Side-chain changes in a nanobody against a fimbrial chaperone

The target is a fimbrial biogenesis chaperone from Burkholderia glumae, or possibly one domain of it. The site lies mostly on beta strands, with some loop residues, and mixes hydrophobic, polar and charged side chains.

Target sequence: MAARSSVGTSSDELCRVFELASKGTSADAPSQIHWRLIRAAGKQTLEGHNPTQYYISLVDVTLLSGPHKATADGGMIGPGETHAFPLSGEEIEAAGAKVHYTTVNDYGAFVDGETPVLPSGAALLK

Starting nanobody (VHH) binder: QVQLQESGGGLEQAGDSLRLSCAASGLNFKYYGMGWFRQAPGKEREFVAYIGVRGSSTYYTNSVKGRFTISRDNAKNTVYLQMNSLKPEDTAVYYCAREELNRSPNREETYDYWGQGTQVTVSS

Residues are numbered sequentially along each chain, not by an antibody scheme, and CDR1, CDR2 and CDR3 are the binder's recognition loops. However believable they seem, all structures and outcomes here are computed rather than measured.

1. What follows from Tyr50→His and Tyr59→Gly in the binder's CDR2? Prediction: The pair is expected to be strongly deleterious against the starting design, which remains the incumbent, or best so far. Tyr50 rests against target Val59 and hydrogen-bonds to Asp60, while binder Tyr59 covers target Val59, Val104 and Phe110. The variant cannot be placed reliably. Lost aromatic cover is a plausible cause, though neither change is isolated.

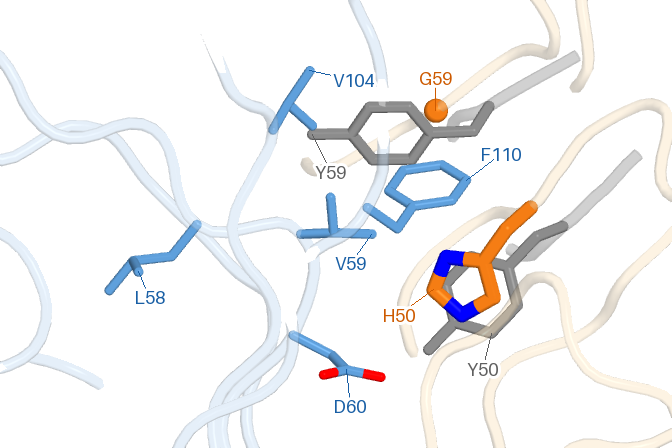
Tyr50→His and Tyr59→Gly near target Val59, Asp60, Val104 and Phe110, with old side chains gray, new ones orange and target residues blue. The close-ups each come from a single predicted structure, whose polar contacts are dashed; a bond that most other predictions lack is treated as absent in the text.

2. How does the binder fare with Tyr32→Lys in CDR1 and Tyr50→Leu in CDR2? Prediction: It ranks far lower, and no dependable binding geometry emerges. Tyr32 lies against target Lys69, where another lysine might be repelled, and leucine cannot reproduce the hydrogen bond from Tyr50 to target Asp60. Either change could be responsible.

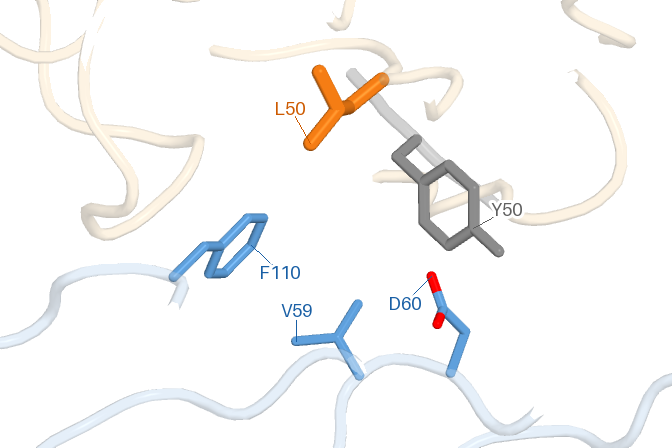
Tyr50→Leu beside target Val59, Asp60 and Phe110.

3. What does Ser57→Met do in CDR2? Prediction: It is predicted to weaken binding greatly. The serine hydrogen-bonds to the backbone of target Val59 and sits against Asp73, which it also bonds through its own backbone. Methionine lacks the hydroxyl, but the variant's placement is too uncertain to establish a cause.

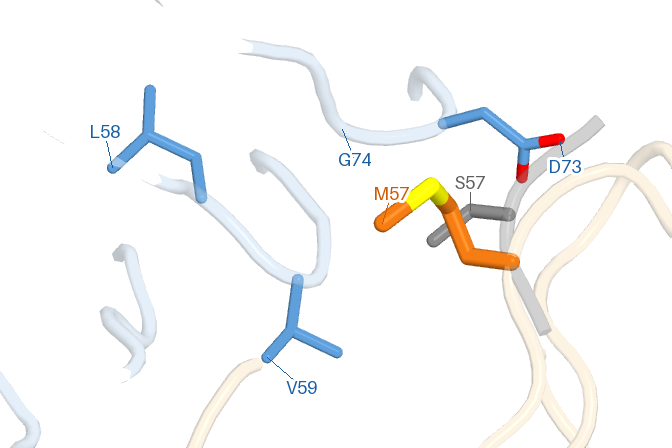
Ser57→Met among target Leu58, Val59, Asp73 and Gly74.

4. What is the effect of Glu99→Lys in CDR3? Prediction: The change is predicted to boost binding greatly, and the variant becomes the incumbent. Glutamate holds a negative charge near target Asp60, whereas lysine forms a salt bridge with it, so replacing repulsion with attraction probably explains the gain. Among other shifts, binder Tyr59 gains a hydrogen bond to the backbone of target Leu58, and binder Asn102 loses its bond to Asp60 while reaching target Leu64.

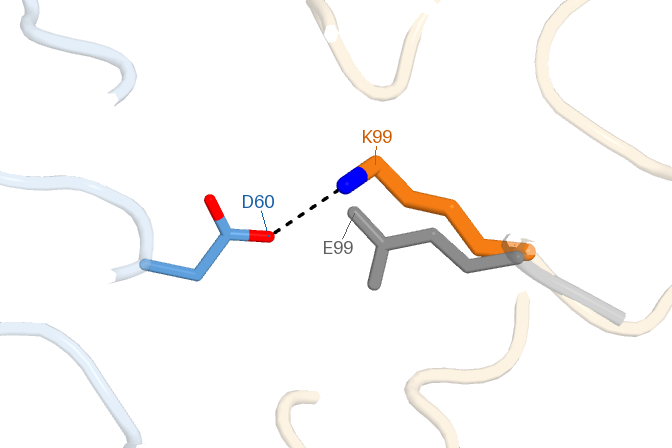
Glu99→Lys next to target Asp60.

5. Where does Asn102→Pro in CDR3 rank? Prediction: It ranks higher and joins Lys99 in the incumbent. Asparagine hydrogen-bonds to target Thr62 and lies against Thr62, Leu64 and His100, while proline keeps only the packing with Thr62 and His100. The contacts do not explain the gain, but proline's ring may hold the loop in a suitable shape.

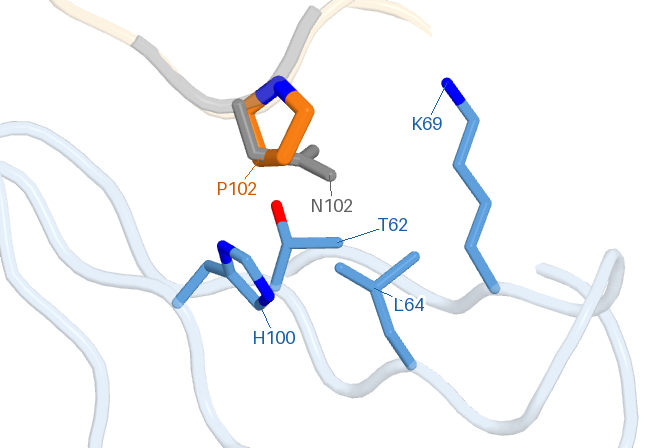
Asn102→Pro with target Thr62, Leu64, Lys69 and His100.

6. What comes of pairing Tyr31→Pro in CDR1 with Pro105→Leu in CDR3? Prediction: Together they are predicted to be very harmful. Tyr31 leans on target Ser88 and Gly89, which proline only grazes. Leu105 meets target Val59 and Phe110 as Pro105 does, but binder Tyr50 loses its hold on target Val59 and Asp60. This variant alone cannot divide the cost between the changes.

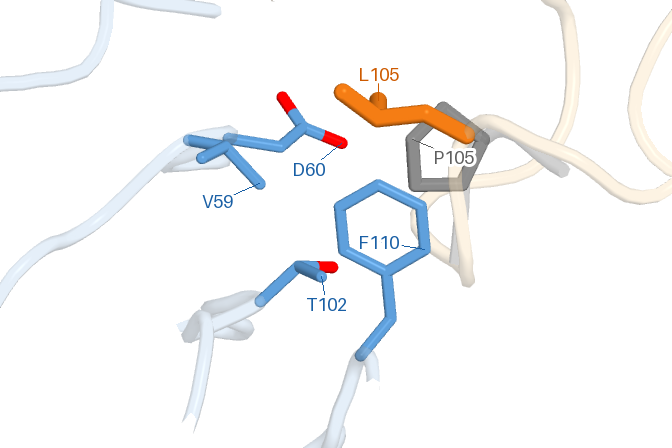
Pro105→Leu near target Val59, Asp60, Thr102 and Phe110.

7. How does Arg54→Ser in CDR2 compare with the incumbent? Prediction: It is expected to diminish binding. Arginine reaches a target loop, lying against Pro86 and hydrogen-bonding to Ser88 and the backbone of Leu87. Serine keeps the backbone bond to target Asp73 and adds a side-chain bond there, which apparently does not make up for leaving the loop.

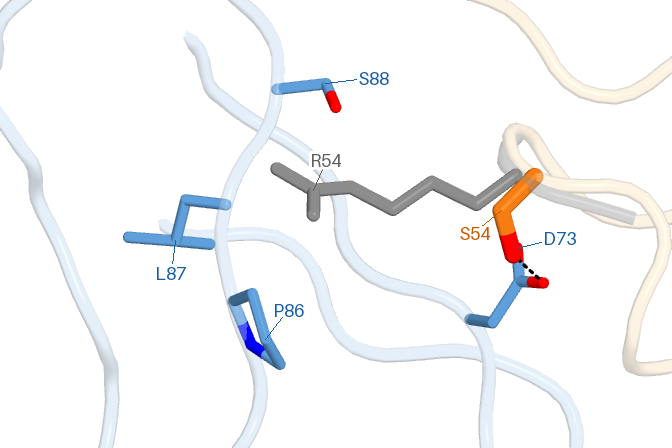
Arg54→Ser with target Asp73, Pro86, Leu87 and Ser88.

8. What happens with Pro102→Gly in CDR3? Prediction: The variant ranks far lower, so Pro102 stays. Packing against target Thr62 and His100 gives way to backbone hydrogen bonds with target Thr62 and Thr102. Binder Leu101 now touches target Lys69, but binder Glu100 loses its salt bridge and backbone bond to that lysine. Flexible glycine may let the loop rearrange, consistent with proline outranking asparagine.

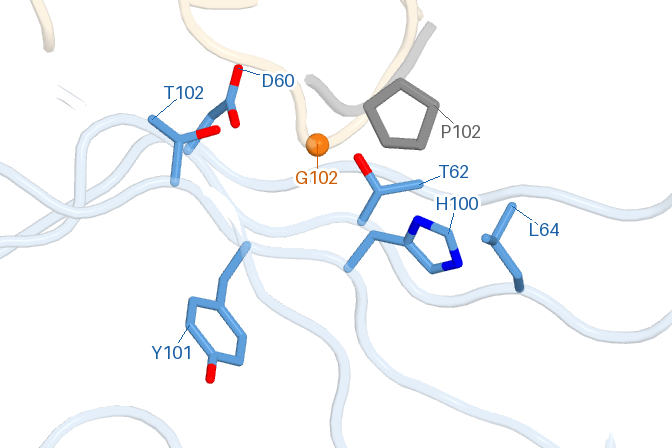
Pro102→Gly among target Thr62, Leu64, His100 and Thr102.

9. How does the design respond to Gly55→Arg in CDR2? Prediction: The change is predicted to be strongly deleterious. The backbone hydrogen bond to target Asp73 persists, and binder Arg54 even gains packing there, so the contacts leave the drop unexplained. This turn may need a backbone shape that glycine adopts more easily.

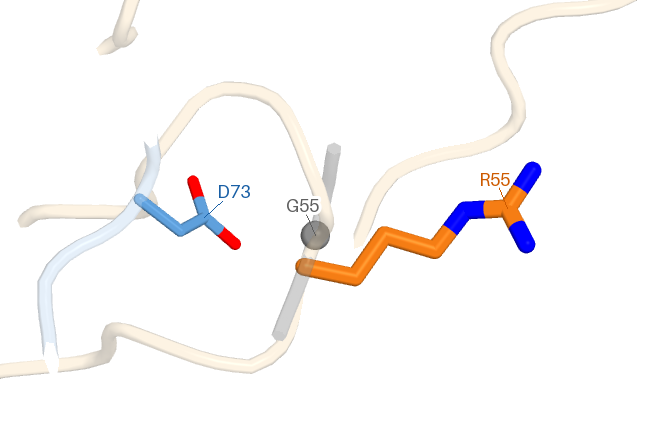
Gly55→Arg beside target Asp73.

10. What does Tyr50→Gln in CDR2 do by itself? Prediction: It is predicted to weaken binding sharply, and the model finds no trustworthy placement. Glutamine can form hydrogen bonds but is shorter and has no ring. Tyrosine probably suits this spot because it both covers target Val59 and reaches Asp60, a reading that also fits the variants carrying histidine and leucine.

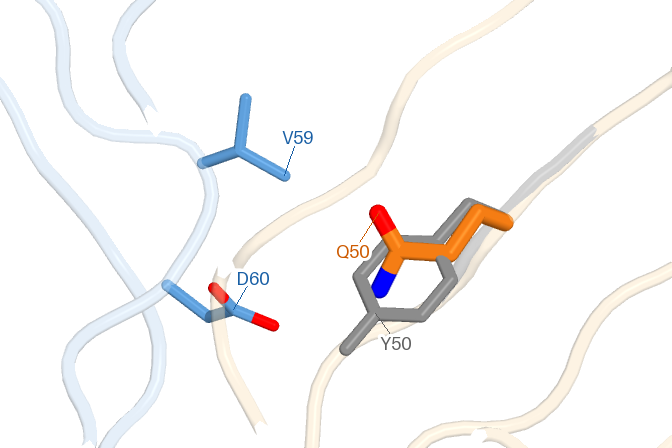
Tyr50→Gln near target Val59 and Asp60, with the variant laid onto the earlier design's pose.

11. What results from Gly33→Pro in CDR1 with Arg103→Gly in CDR3? Prediction: The pair is predicted to be beneficial, and both changes enter the incumbent. Gly33 has no lasting target contact, and proline merely brushes target Thr71. Position 103 only skims target His100, Thr102 and Asp112 before and after. Binder Val53 gains packing with target Ser88, while Lys99 loses its salt bridge to target Asp60. These contacts offer no clear explanation, and neither change can take sole credit.

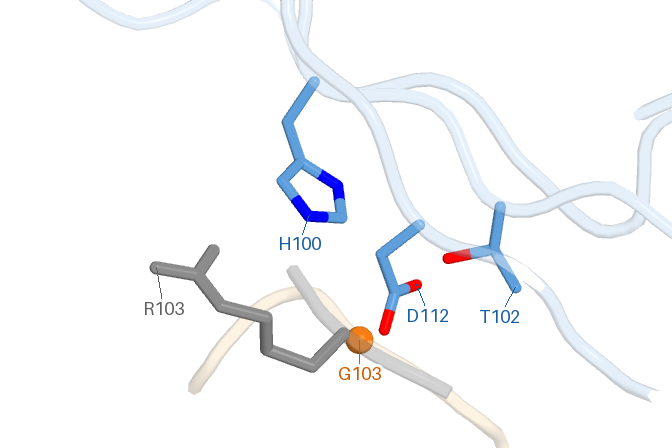
Arg103→Gly with target His100, Thr102 and Asp112.

12. How does Tyr31→Pro fare alone? Prediction: It ranks lower than the incumbent. Tyrosine's packing against target Ser88 and Gly89 disappears, proline finds no stable partner, and binder Val53 loses contact with target Ala72 and Ser88. Position 31 therefore seems to help seat the binder against this loop.

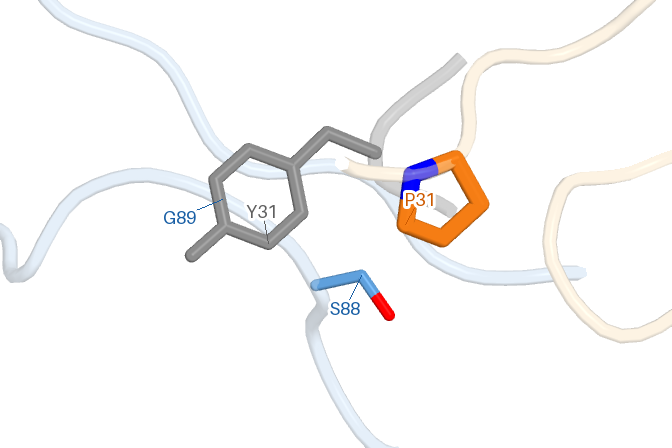
Tyr31→Pro next to target Ser88 and Gly89.

13. And what of Pro105→Leu alone? Prediction: It is predicted to be neutral, and the incumbent keeps proline. Either nonpolar side chain rests on target Val59 and Phe110. Binder Ser57 gains contact with target Gly74, while Tyr50 loses its packing against target Val59. This points to Tyr31→Pro as the likelier liability in variant 6, although the incumbent has since changed.

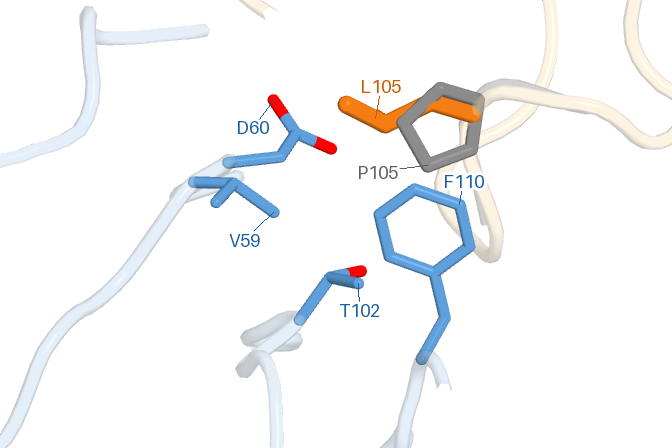
Pro105→Leu beside target Val59, Asp60, Thr102 and Phe110.

14. What is the effect of Ser57→Trp in CDR2? Prediction: It is expected to be harmless but brings no clear gain and is not kept. Tryptophan gives up the hydrogen bond to the target's Val59 backbone, retains the backbone bond to Asp73, and spreads over Val59, Asp73, Gly74 and Gly75. Binder Tyr50 loses its bond to target Asp60, and binder Tyr59 leaves target Val59 and Val104. New packing may offset these losses, so bulk alone is unlikely to explain the methionine result.

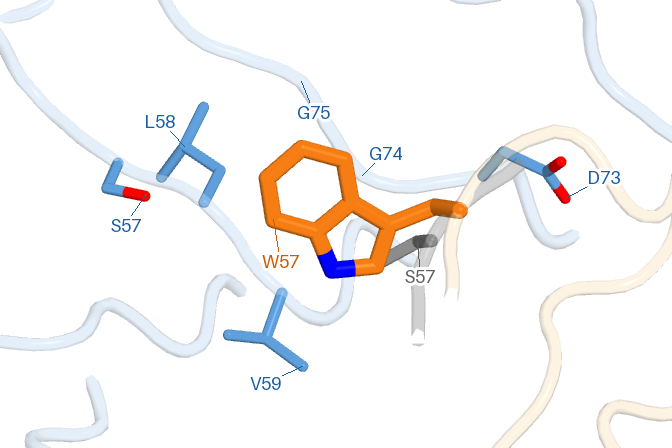
Binder Ser57→Trp among target Leu58, Val59, Asp73, Gly74 and Gly75.

15. What do Arg54→Gln and Gly55→Lys do together in CDR2? Prediction: They are predicted to diminish binding. Both positions keep their backbone bonds to target Asp73. Glutamine loses arginine's packing with target Pro86 and its bond to Leu87, but lies against Asp73 and hydrogen-bonds to Ser88 and the backbones of Asp73 and Pro86. Earlier single changes at both positions also rank lower, so either could contribute.

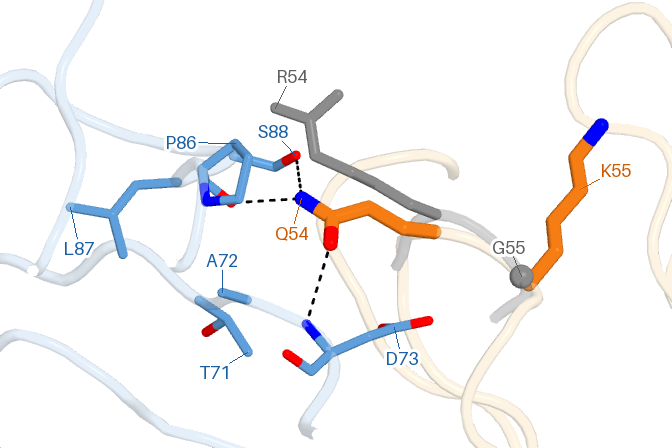
Arg54→Gln and Gly55→Lys with target Asp73, Pro86, Leu87 and Ser88.

16. Where does Tyr31→Asn in CDR1 rank? Prediction: It ranks about level with the incumbent, which keeps tyrosine. Asparagine preserves the packing against target Ser88 and Gly89 and adds a hydrogen bond to the Gly89 backbone. Set beside the proline result, this suggests that touching the loop matters more than having an aromatic ring.

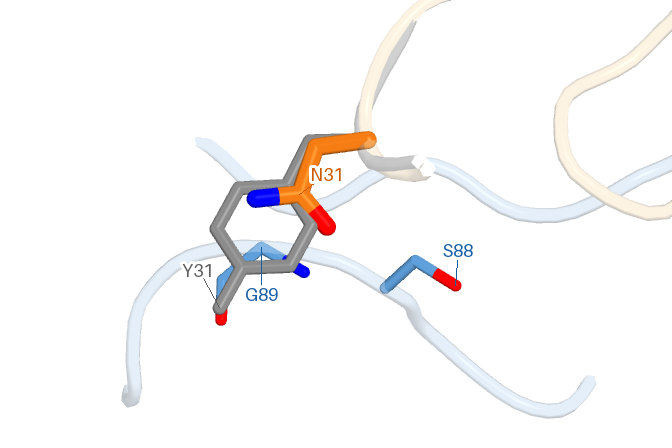
Tyr31→Asn near target Ser88 and Gly89.

17. What follows from Glu100→Asp in CDR3? Prediction: The change is predicted to be neutral and is not adopted. Both residues form a salt bridge and a backbone hydrogen bond with target Lys69, so the shorter acid appears to reach well enough.

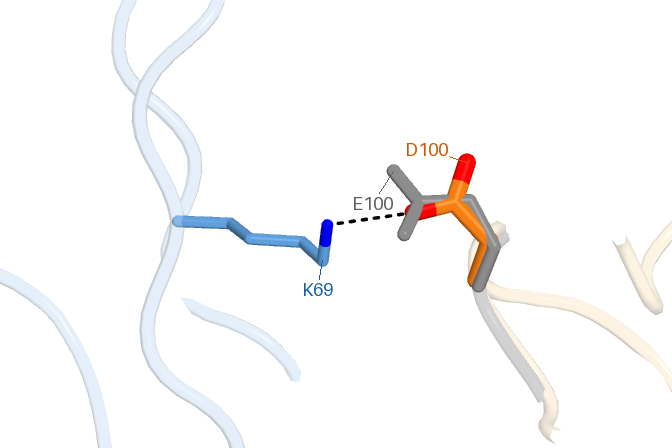
Glu100→Asp beside target Lys69.

The best design overall is variant 11, carrying Gly33→Pro, Glu99→Lys, Asn102→Pro and Arg103→Gly. It ranks far higher than the start, and its interface is modelled with confidence.

Final sequence: QVQLQESGGGLEQAGDSLRLSCAASGLNFKYYPMGWFRQAPGKEREFVAYIGVRGSSTYYTNSVKGRFTISRDNAKNTVYLQMNSLKPEDTAVYYCARKELPGSPNREETYDYWGQGTQVTVSS

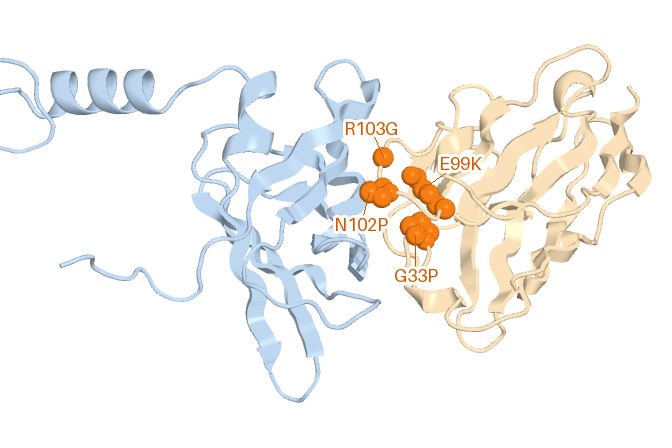
The whole final complex, with the target pale blue, the binder pale orange and side chains that differ from the start as orange spheres.

The predictions favor a binder whose CDR2 backbone, from Val53 to Ser57, hydrogen-bonds to target Asp73, with glycine at 55 and a long arginine at 54 reaching the target's Pro86 loop. They favor tyrosine at 50 to span target Val59 and Asp60. Binder Tyr59, never changed alone, covers the target's hydrophobic Val59 and Phe110 together with proline or leucine at 105. In CDR3 they also favor rigid proline at 102, accept either acid at 100 facing target Lys69, and prefer lysine at 99. Since the Lys99 salt bridge is absent from the final model, removing the negative charge may be what matters most there. Pro33 and Gly103 are supported only as a pair, while position 31 accepts tyrosine or asparagine, and 57 serine or tryptophan.

The predictions argue against an acid at binder position 99 beside target Asp60, and against replacing Tyr50 or Gly55. They also disfavor proline at 31, serine at 54, methionine at 57 and glycine at 102.